The target is a fibronectin type-III domain-containing protein from Pseudomonas.

Target sequence: MKHDEADKATTIPNAPRRLSQAGQSQYTIILAWQISDNVRPDQIAGHTFKVTAVATGQPQFVPATQVKPDGRGWYQHEIGVSGGSRPVYFNVQVRAQASNGEYGPFCPVVVCNTSS

Starting minibinder: MESRQEKAIRLARENFEKNGIPFTPEIEEIMRKAVDQWEKGETLSLALYPGLSQGQQELIWKFLKGYDELLEQ

This is the structural model for those sequences.
Amino acid sequence: MKHDEADKATTIPNAPRRLSQAGQSQYTIILAWQISDNVRPDQIAGHTFKVTAVATGQPQFVPATQVKPDGRGWYQHEIGVSGGSRPVYFNVQVRAQASNGEYGPFCPVVVCNTSS
Amino acid sequence: MESRQEKAIRLARENFEKNGIPFTPEIEEIMRKAVDQWEKGETLSLALYPGLSQGQQELIWKFLKGYDELLEQ
Repeated sequence: MKHDEADKATTIPNAPRRLSQAGQSQYTIILAWQISDNVRPDQIAGHTFKVTAVATGQPQFVPATQVKPDGRGWYQHEIGVSGGSRPVYFNVQVRAQASNGEYGPFCPVVVCNTSS
Repeated sequence: MESRQEKAIRLARENFEKNGIPFTPEIEEIMRKAVDQWEKGETLSLALYPGLSQGQQELIWKFLKGYDELLEQ
């Protein structure tokens, strides 16, 4: 039974900041990001990626609901992707989800690639 | 007096030298653009630079991940 109804007030998180590629392999890309200044980590239920293969334009939505930030506020997540003997390119965006389940906006696209 | 960008470029050059990777004029230009984007909290697409190897991308990214702490020292 919760006694702190005031803590259920929800701020819709702004777009995540500094989305960038932290690493890759032949079949993975690793994304790192920070949340917007308008929220704290405990106000975030999770994140969702939109990963669009550049060659096909086919989007995938990849949840990252259990990712916690490090002690410096950095989130990081590894995403399995289709790859091959040549680098494959993806347009990647991420959005945060508020504790009430509502989504904030996607950040601008970062272009990521796999390694060969 | 050294600006934040000048300090960032000096530290980035030192980091490349420690790792045995040349800090060419082309890399310096990329780093200057990346620092500006990072200061603004923008996304960063190092994969779009065709002459940048995976090792160079990783070195730049690791520098930027530690950026705030490095510039405060």

Every structure and binding outcome here is predicted by computation, and none is measured.

## Design 1: A47→Y, L48→V

Both swaps sit in a binder loop, where A47 rests against target C112 and N113, and L48 against target V111. Computed binding goes down sharply. Y47 touches target Q21 and N113 but leaves C112, V48 keeps V111, and contacts shift elsewhere. Tyrosine may be too bulky here, though either swap could be responsible.

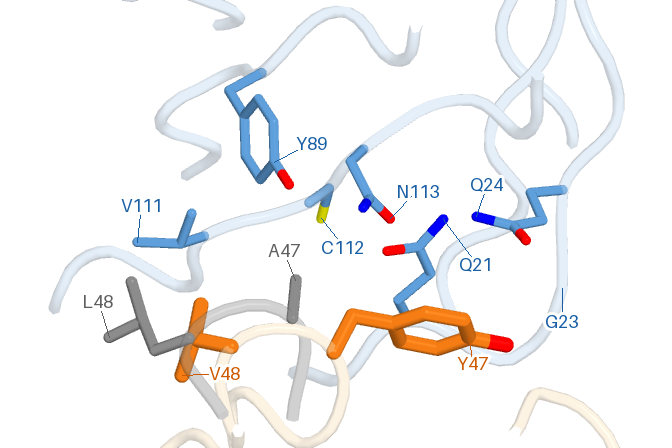
A47→Y and L48→V near target Q21, V111, C112 and N113, with old side chains gray, new ones orange and target residues blue. Here and below, any dashes link polar atoms that lie close in one sampled model; some don't hold up in repeat predictions, and the text doesn't count them.

## Design 2: E58→S, D68→W

In helix 3 of the starting binder, E58 grazes target Q24 and D68 forms a salt bridge with target R18. The pair of swaps is predicted to diminish binding. S58 makes no lasting contact, W68 lies against R18 without balancing its charge, and binder E69 loses its salt bridge to target R72. The lost charge pairing is a plausible cause.

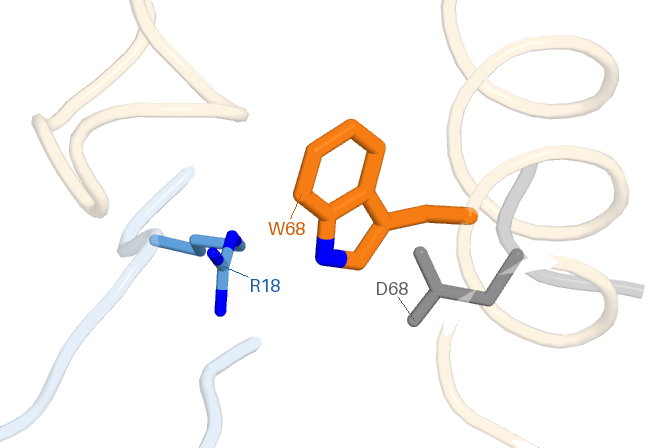
D68→W beside target R18.

## Design 3: A47→P, W61→F

Binder A47 touches target C112 and N113, while W61, in helix 3, hydrogen-bonds to target S20 and covers A22 and A32. This design is a far poorer predicted binder than the start. No reliable pose emerges, so contacts cannot apportion the blame, although proline could restrict the loop's backbone.

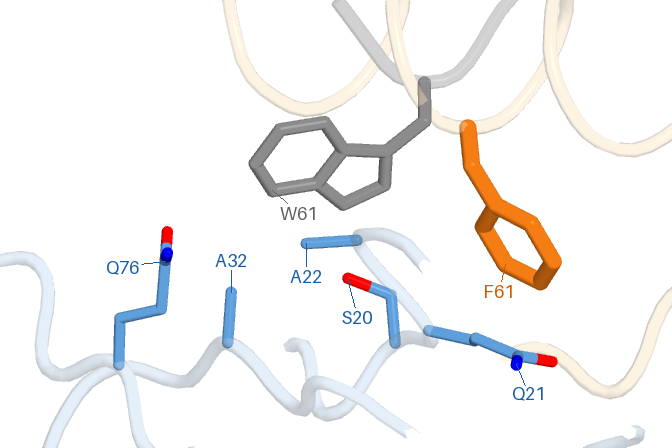
W61→F near target S20, A22 and A32.

## Design 4: E42→Y, L44→F

In the binder loop, E42 only brushes target R18, and L44 shares a backbone hydrogen bond with target L19. These swaps are predicted to destabilize the complex severely. The binder's placement becomes uncertain, perhaps because the added rings are hard to fit where the backbones meet.

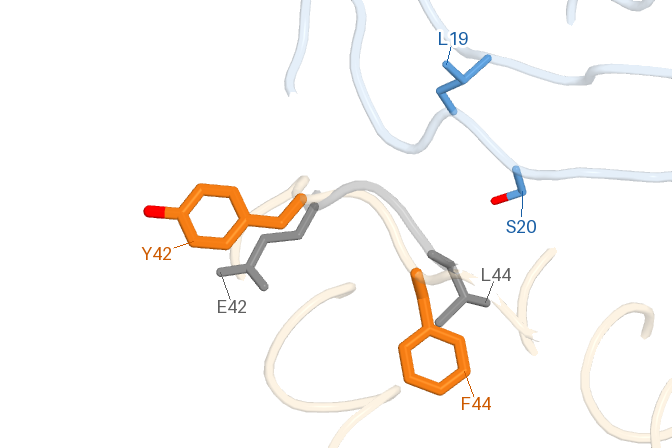
L44→F and E42→Y with target L19 and S20.

## Design 5: T43→L, W61→H

Binder loop residue T43 touches target C107 and P108 and hydrogen-bonds to the V109 backbone, while binder W61 meets target S20, A22 and A32. Computed binding falls steeply, with no dependable pose. Leucine lacks threonine's hydroxyl and histidine offers less nonpolar surface than tryptophan, so either could contribute.

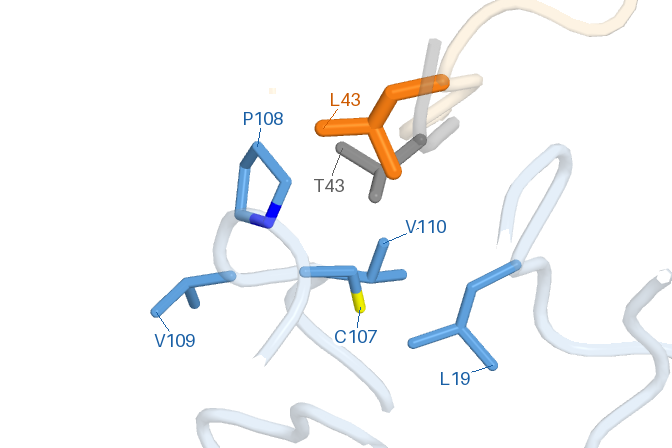
T43→L near target C107, P108 and V109.

## Design 6: L48→Q, K65→R

Binder L48 leans on target V111, and K65, in helix 3, on target W74. The combination is predicted to be strongly deleterious. R65 keeps W74 and reaches target Q21 and A22, but Q48 loses steady contact, and the loop's hydrogen bonds from G41, L44 and S45 to the target backbone disappear. A polar residue at 48 may unseat the loop.

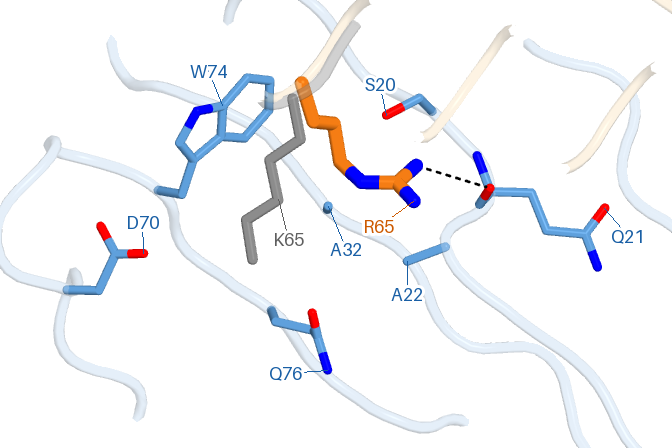
K65→R among target Q21, A22 and W74.

## Design 7: E69→D

Binder E69, in helix 3, lies against target R72 and forms a salt bridge with it. Shortening it is predicted to be roughly neutral, so the start remains the best design so far. D69 gives up the packing but keeps the bridge, which suggests that the packing adds little.

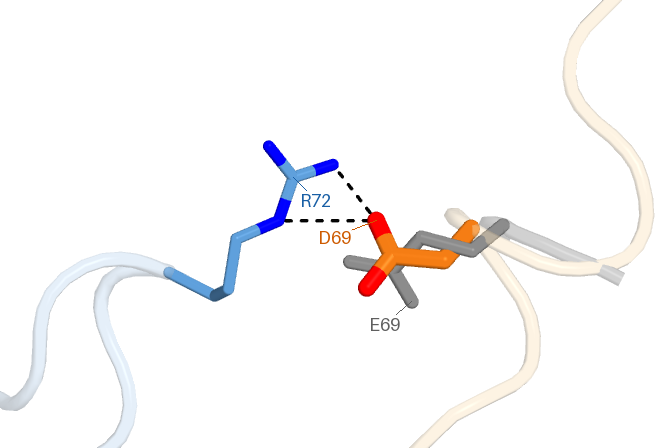
E69→D beside target R72.

## Design 8: S45→F, W61→Q

Binder loop residue S45 touches target V111 and hydrogen-bonds to its backbone, and binder W61 sits over target S20, A22 and A32. The result is a much poorer predicted binder that has no trustworthy pose. Losing the serine hydroxyl, the aromatic ring at 61, or both may explain it.

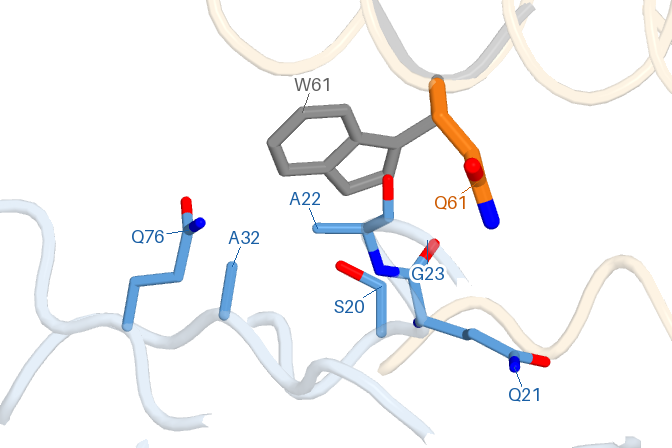
W61→Q, overlaid on the earlier design's pose, near target S20, A22 and A32.

## Design 9: L44→V, D68→P

Binder L44 pairs its backbone with target L19, and binder D68 pairs its charge with target R18. These swaps are predicted to diminish binding greatly, and the pose is too uncertain to read. Proline removes the charge and may distort helix 3, but valine's role cannot be separated out.

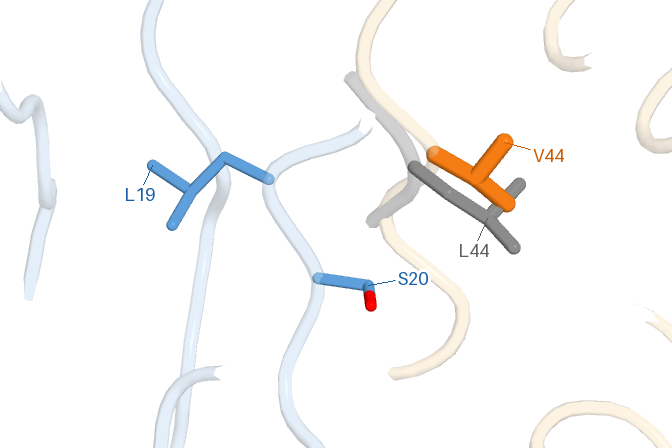
L44→V near target L19 and S20.

## Design 10: Q54→R, W61→F

On binder helix 3, Q54 touches target Q24, and W61 hydrogen-bonds to target S20 while covering A22 and A32. Computed binding stays about level, and the start is retained. R54 still meets Q24, F61 rests on S20, A22 and A32, and binder K65 gains a backbone hydrogen bond with target W74. Tryptophan's hydrogen bond looks dispensable, unless the other changes offset its loss.

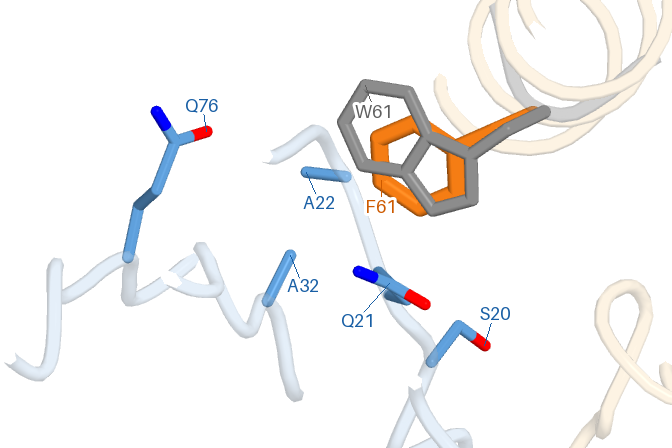
W61→F with target S20, A22 and A32.

## Design 11: W61→F, K65→R

Binder W61, over target S20, A22 and A32, now changes along with binder K65, which touches target W74. The pair is predicted to boost binding, and both swaps carry forward. F61 covers the same patch. R65 stays against W74 and adds a backbone hydrogen bond with it, a salt bridge to target D70 and a hydrogen bond to target Q76. Arginine's broad charged group plausibly suits this polar cluster, although neither swap is tested alone.

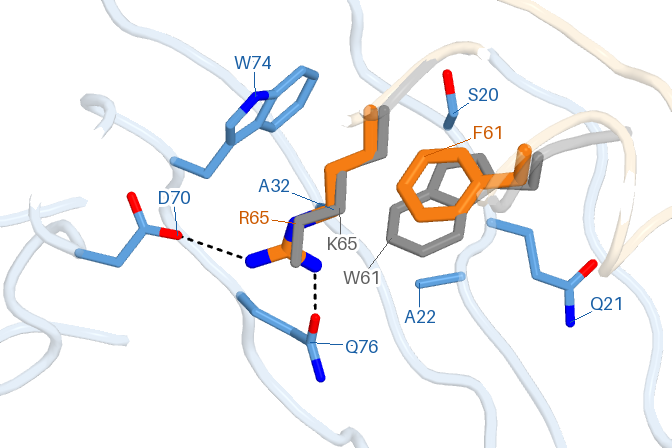
W61→F and K65→R with target S20, A22, A32, D70, W74 and Q76.

## Design 12: W38→F

Binder W38, in helix 2, makes a backbone hydrogen bond with target R18 and lies against R18, S20 and W74. The swap is predicted to stabilize the complex, giving a new best design so far. F38 keeps all of this except the S20 contact, and binder F61 now reaches W74. The smaller ring may let both phenylalanines settle around the target tryptophan.

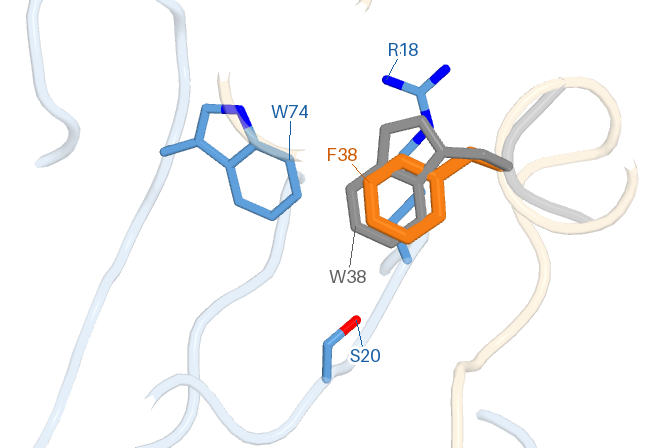
W38→F among target R18, S20 and W74.

## Design 13: E58→D, D68→S

Binder E58 skims target A22, G23 and Q24, while binder D68 holds the salt bridge to target R18. Compared with design 12, computed binding drops a long way. There is no credible pose to inspect, but the missing charge at 68 is a reasonable suspect, as in design 2. Both designs also alter 58, so doubt remains.

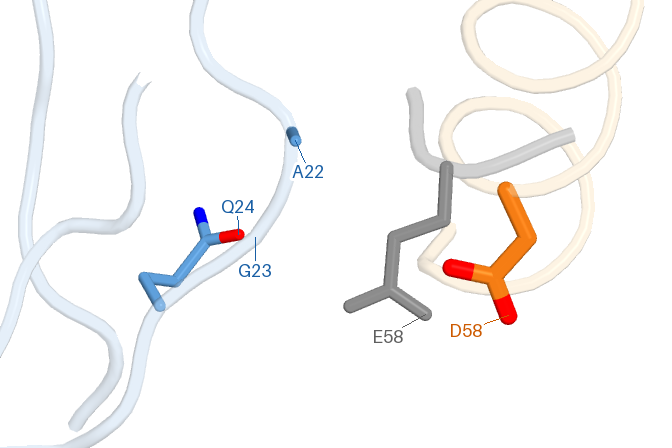
E58→D, overlaid on the earlier design's pose, near target A22, G23 and Q24.

## Design 14: T43→N, L71→M

Binder T43 touches target P108 and hydrogen-bonds to the V109 backbone, whereas L71, in helix 3, has no lasting target contact. Computed binding goes up, and both swaps join the best design so far. N43 hydrogen-bonds to the backbones of target R18, L19 and P108 and nestles against L19 and V110. Its amide can both donate and accept hydrogen bonds, and probably helps by linking these stretches of the target. M71 still makes no steady contact, though an indirect effect is possible.

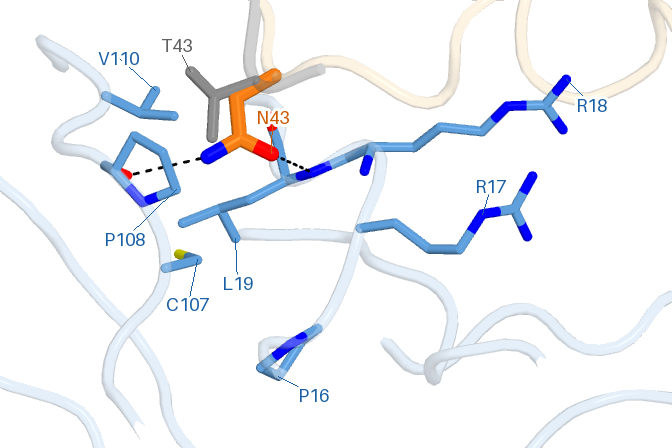
T43→N among target R18, L19, P108 and V110.

## Design 15: L48→F, R65→K

Binder L48 touches target V111, and binder R65 engages target D70, W74 and Q76. This is a poorer predicted binder than design 14. F48 keeps V111, but binder S45 stops packing there, and K65 keeps W74 while losing D70 and Q76. That fits a preference for arginine at 65, though the ring at 48 may also cost something.

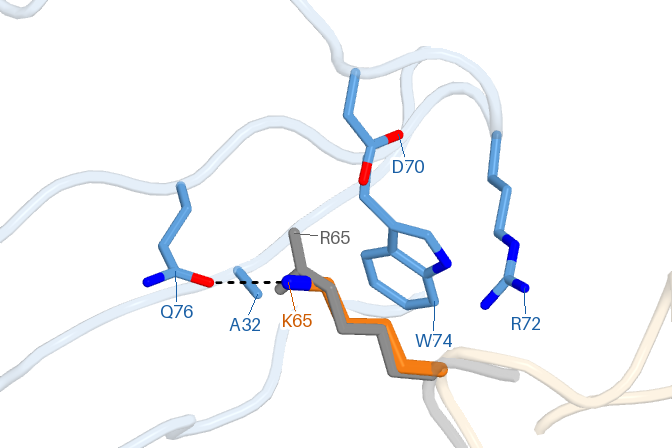
R65→K near target D70, W74 and Q76.

## Design 16: D68→E

Binder D68, the salt-bridge partner of target R18, is lengthened by one carbon. The swap is predicted to be deleterious and is dropped. E68 still forms the bridge, so the contacts do not explain the loss. A more flexible side chain may be costlier to hold in place.

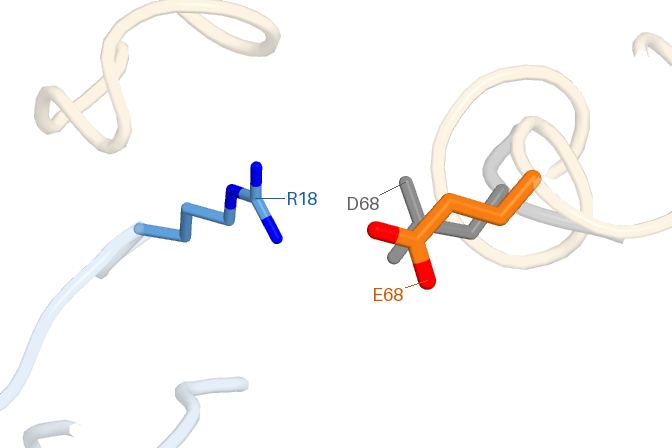
D68→E beside target R18.

## Design 17: A47→F

In the best design so far, binder A47 tucks against target V111, C112 and N113. Phenylalanine here is predicted to destabilize the complex greatly. F47 keeps only V111, binder S45 and L48 no longer pack against that residue, and binder Q54 leaves target Q24. The ring probably pushes the loop away, as tyrosine may in design 1.

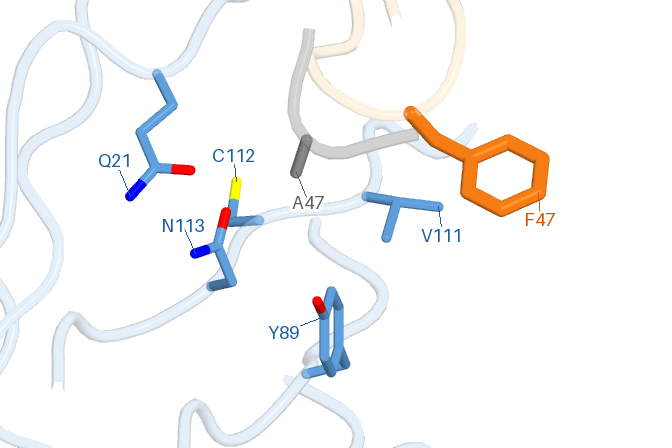
A47→F near target V111, C112 and N113.

## What the predictions favor

Design 14 is the best overall and a far better predicted binder than the start, with a confidently modelled interface. It carries W38→F, T43→N, W61→F, K65→R and L71→M.

Final sequence: MESRQEKAIRLARENFEKNGIPFTPEIEEIMRKAVDQFEKGENLSLALYPGLSQGQQELIFKFLRGYDELMEQ

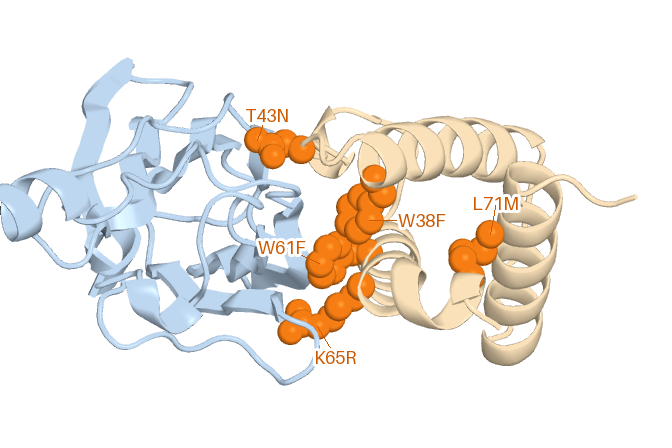
The final complex, with the target pale blue, the binder pale orange and side chains that differ from the start as orange spheres.

The predictions favor a binder loop that hydrogen-bonds to the target's backbone: G41 to target R18, L44 to L19, S45 to V111, and asparagine at 43 to R18, L19 and P108. Binder position 47 does best as a small alanine, with leucine at 48 against target V111.

On the helices, they favor compact aromatic rings, with phenylalanine at 38 against target R18 and W74, and at 61 over target S20, A22, A32 and W74. Complementary charges complete the interface: arginine at 65 for target D70, aspartate rather than glutamate at 68 for target R18, and either acid at 69 for target R72. Of the retained swaps, only W38→F is tested alone.

The clearest things to avoid are a bulky ring at 47 and a longer acid at 68. Paired swaps also caution against removing the charge at 68, placing proline at 47 or 68, making 48 polar, or replacing the hydrogen-bonding side chains at 43 and 45 with nonpolar ones.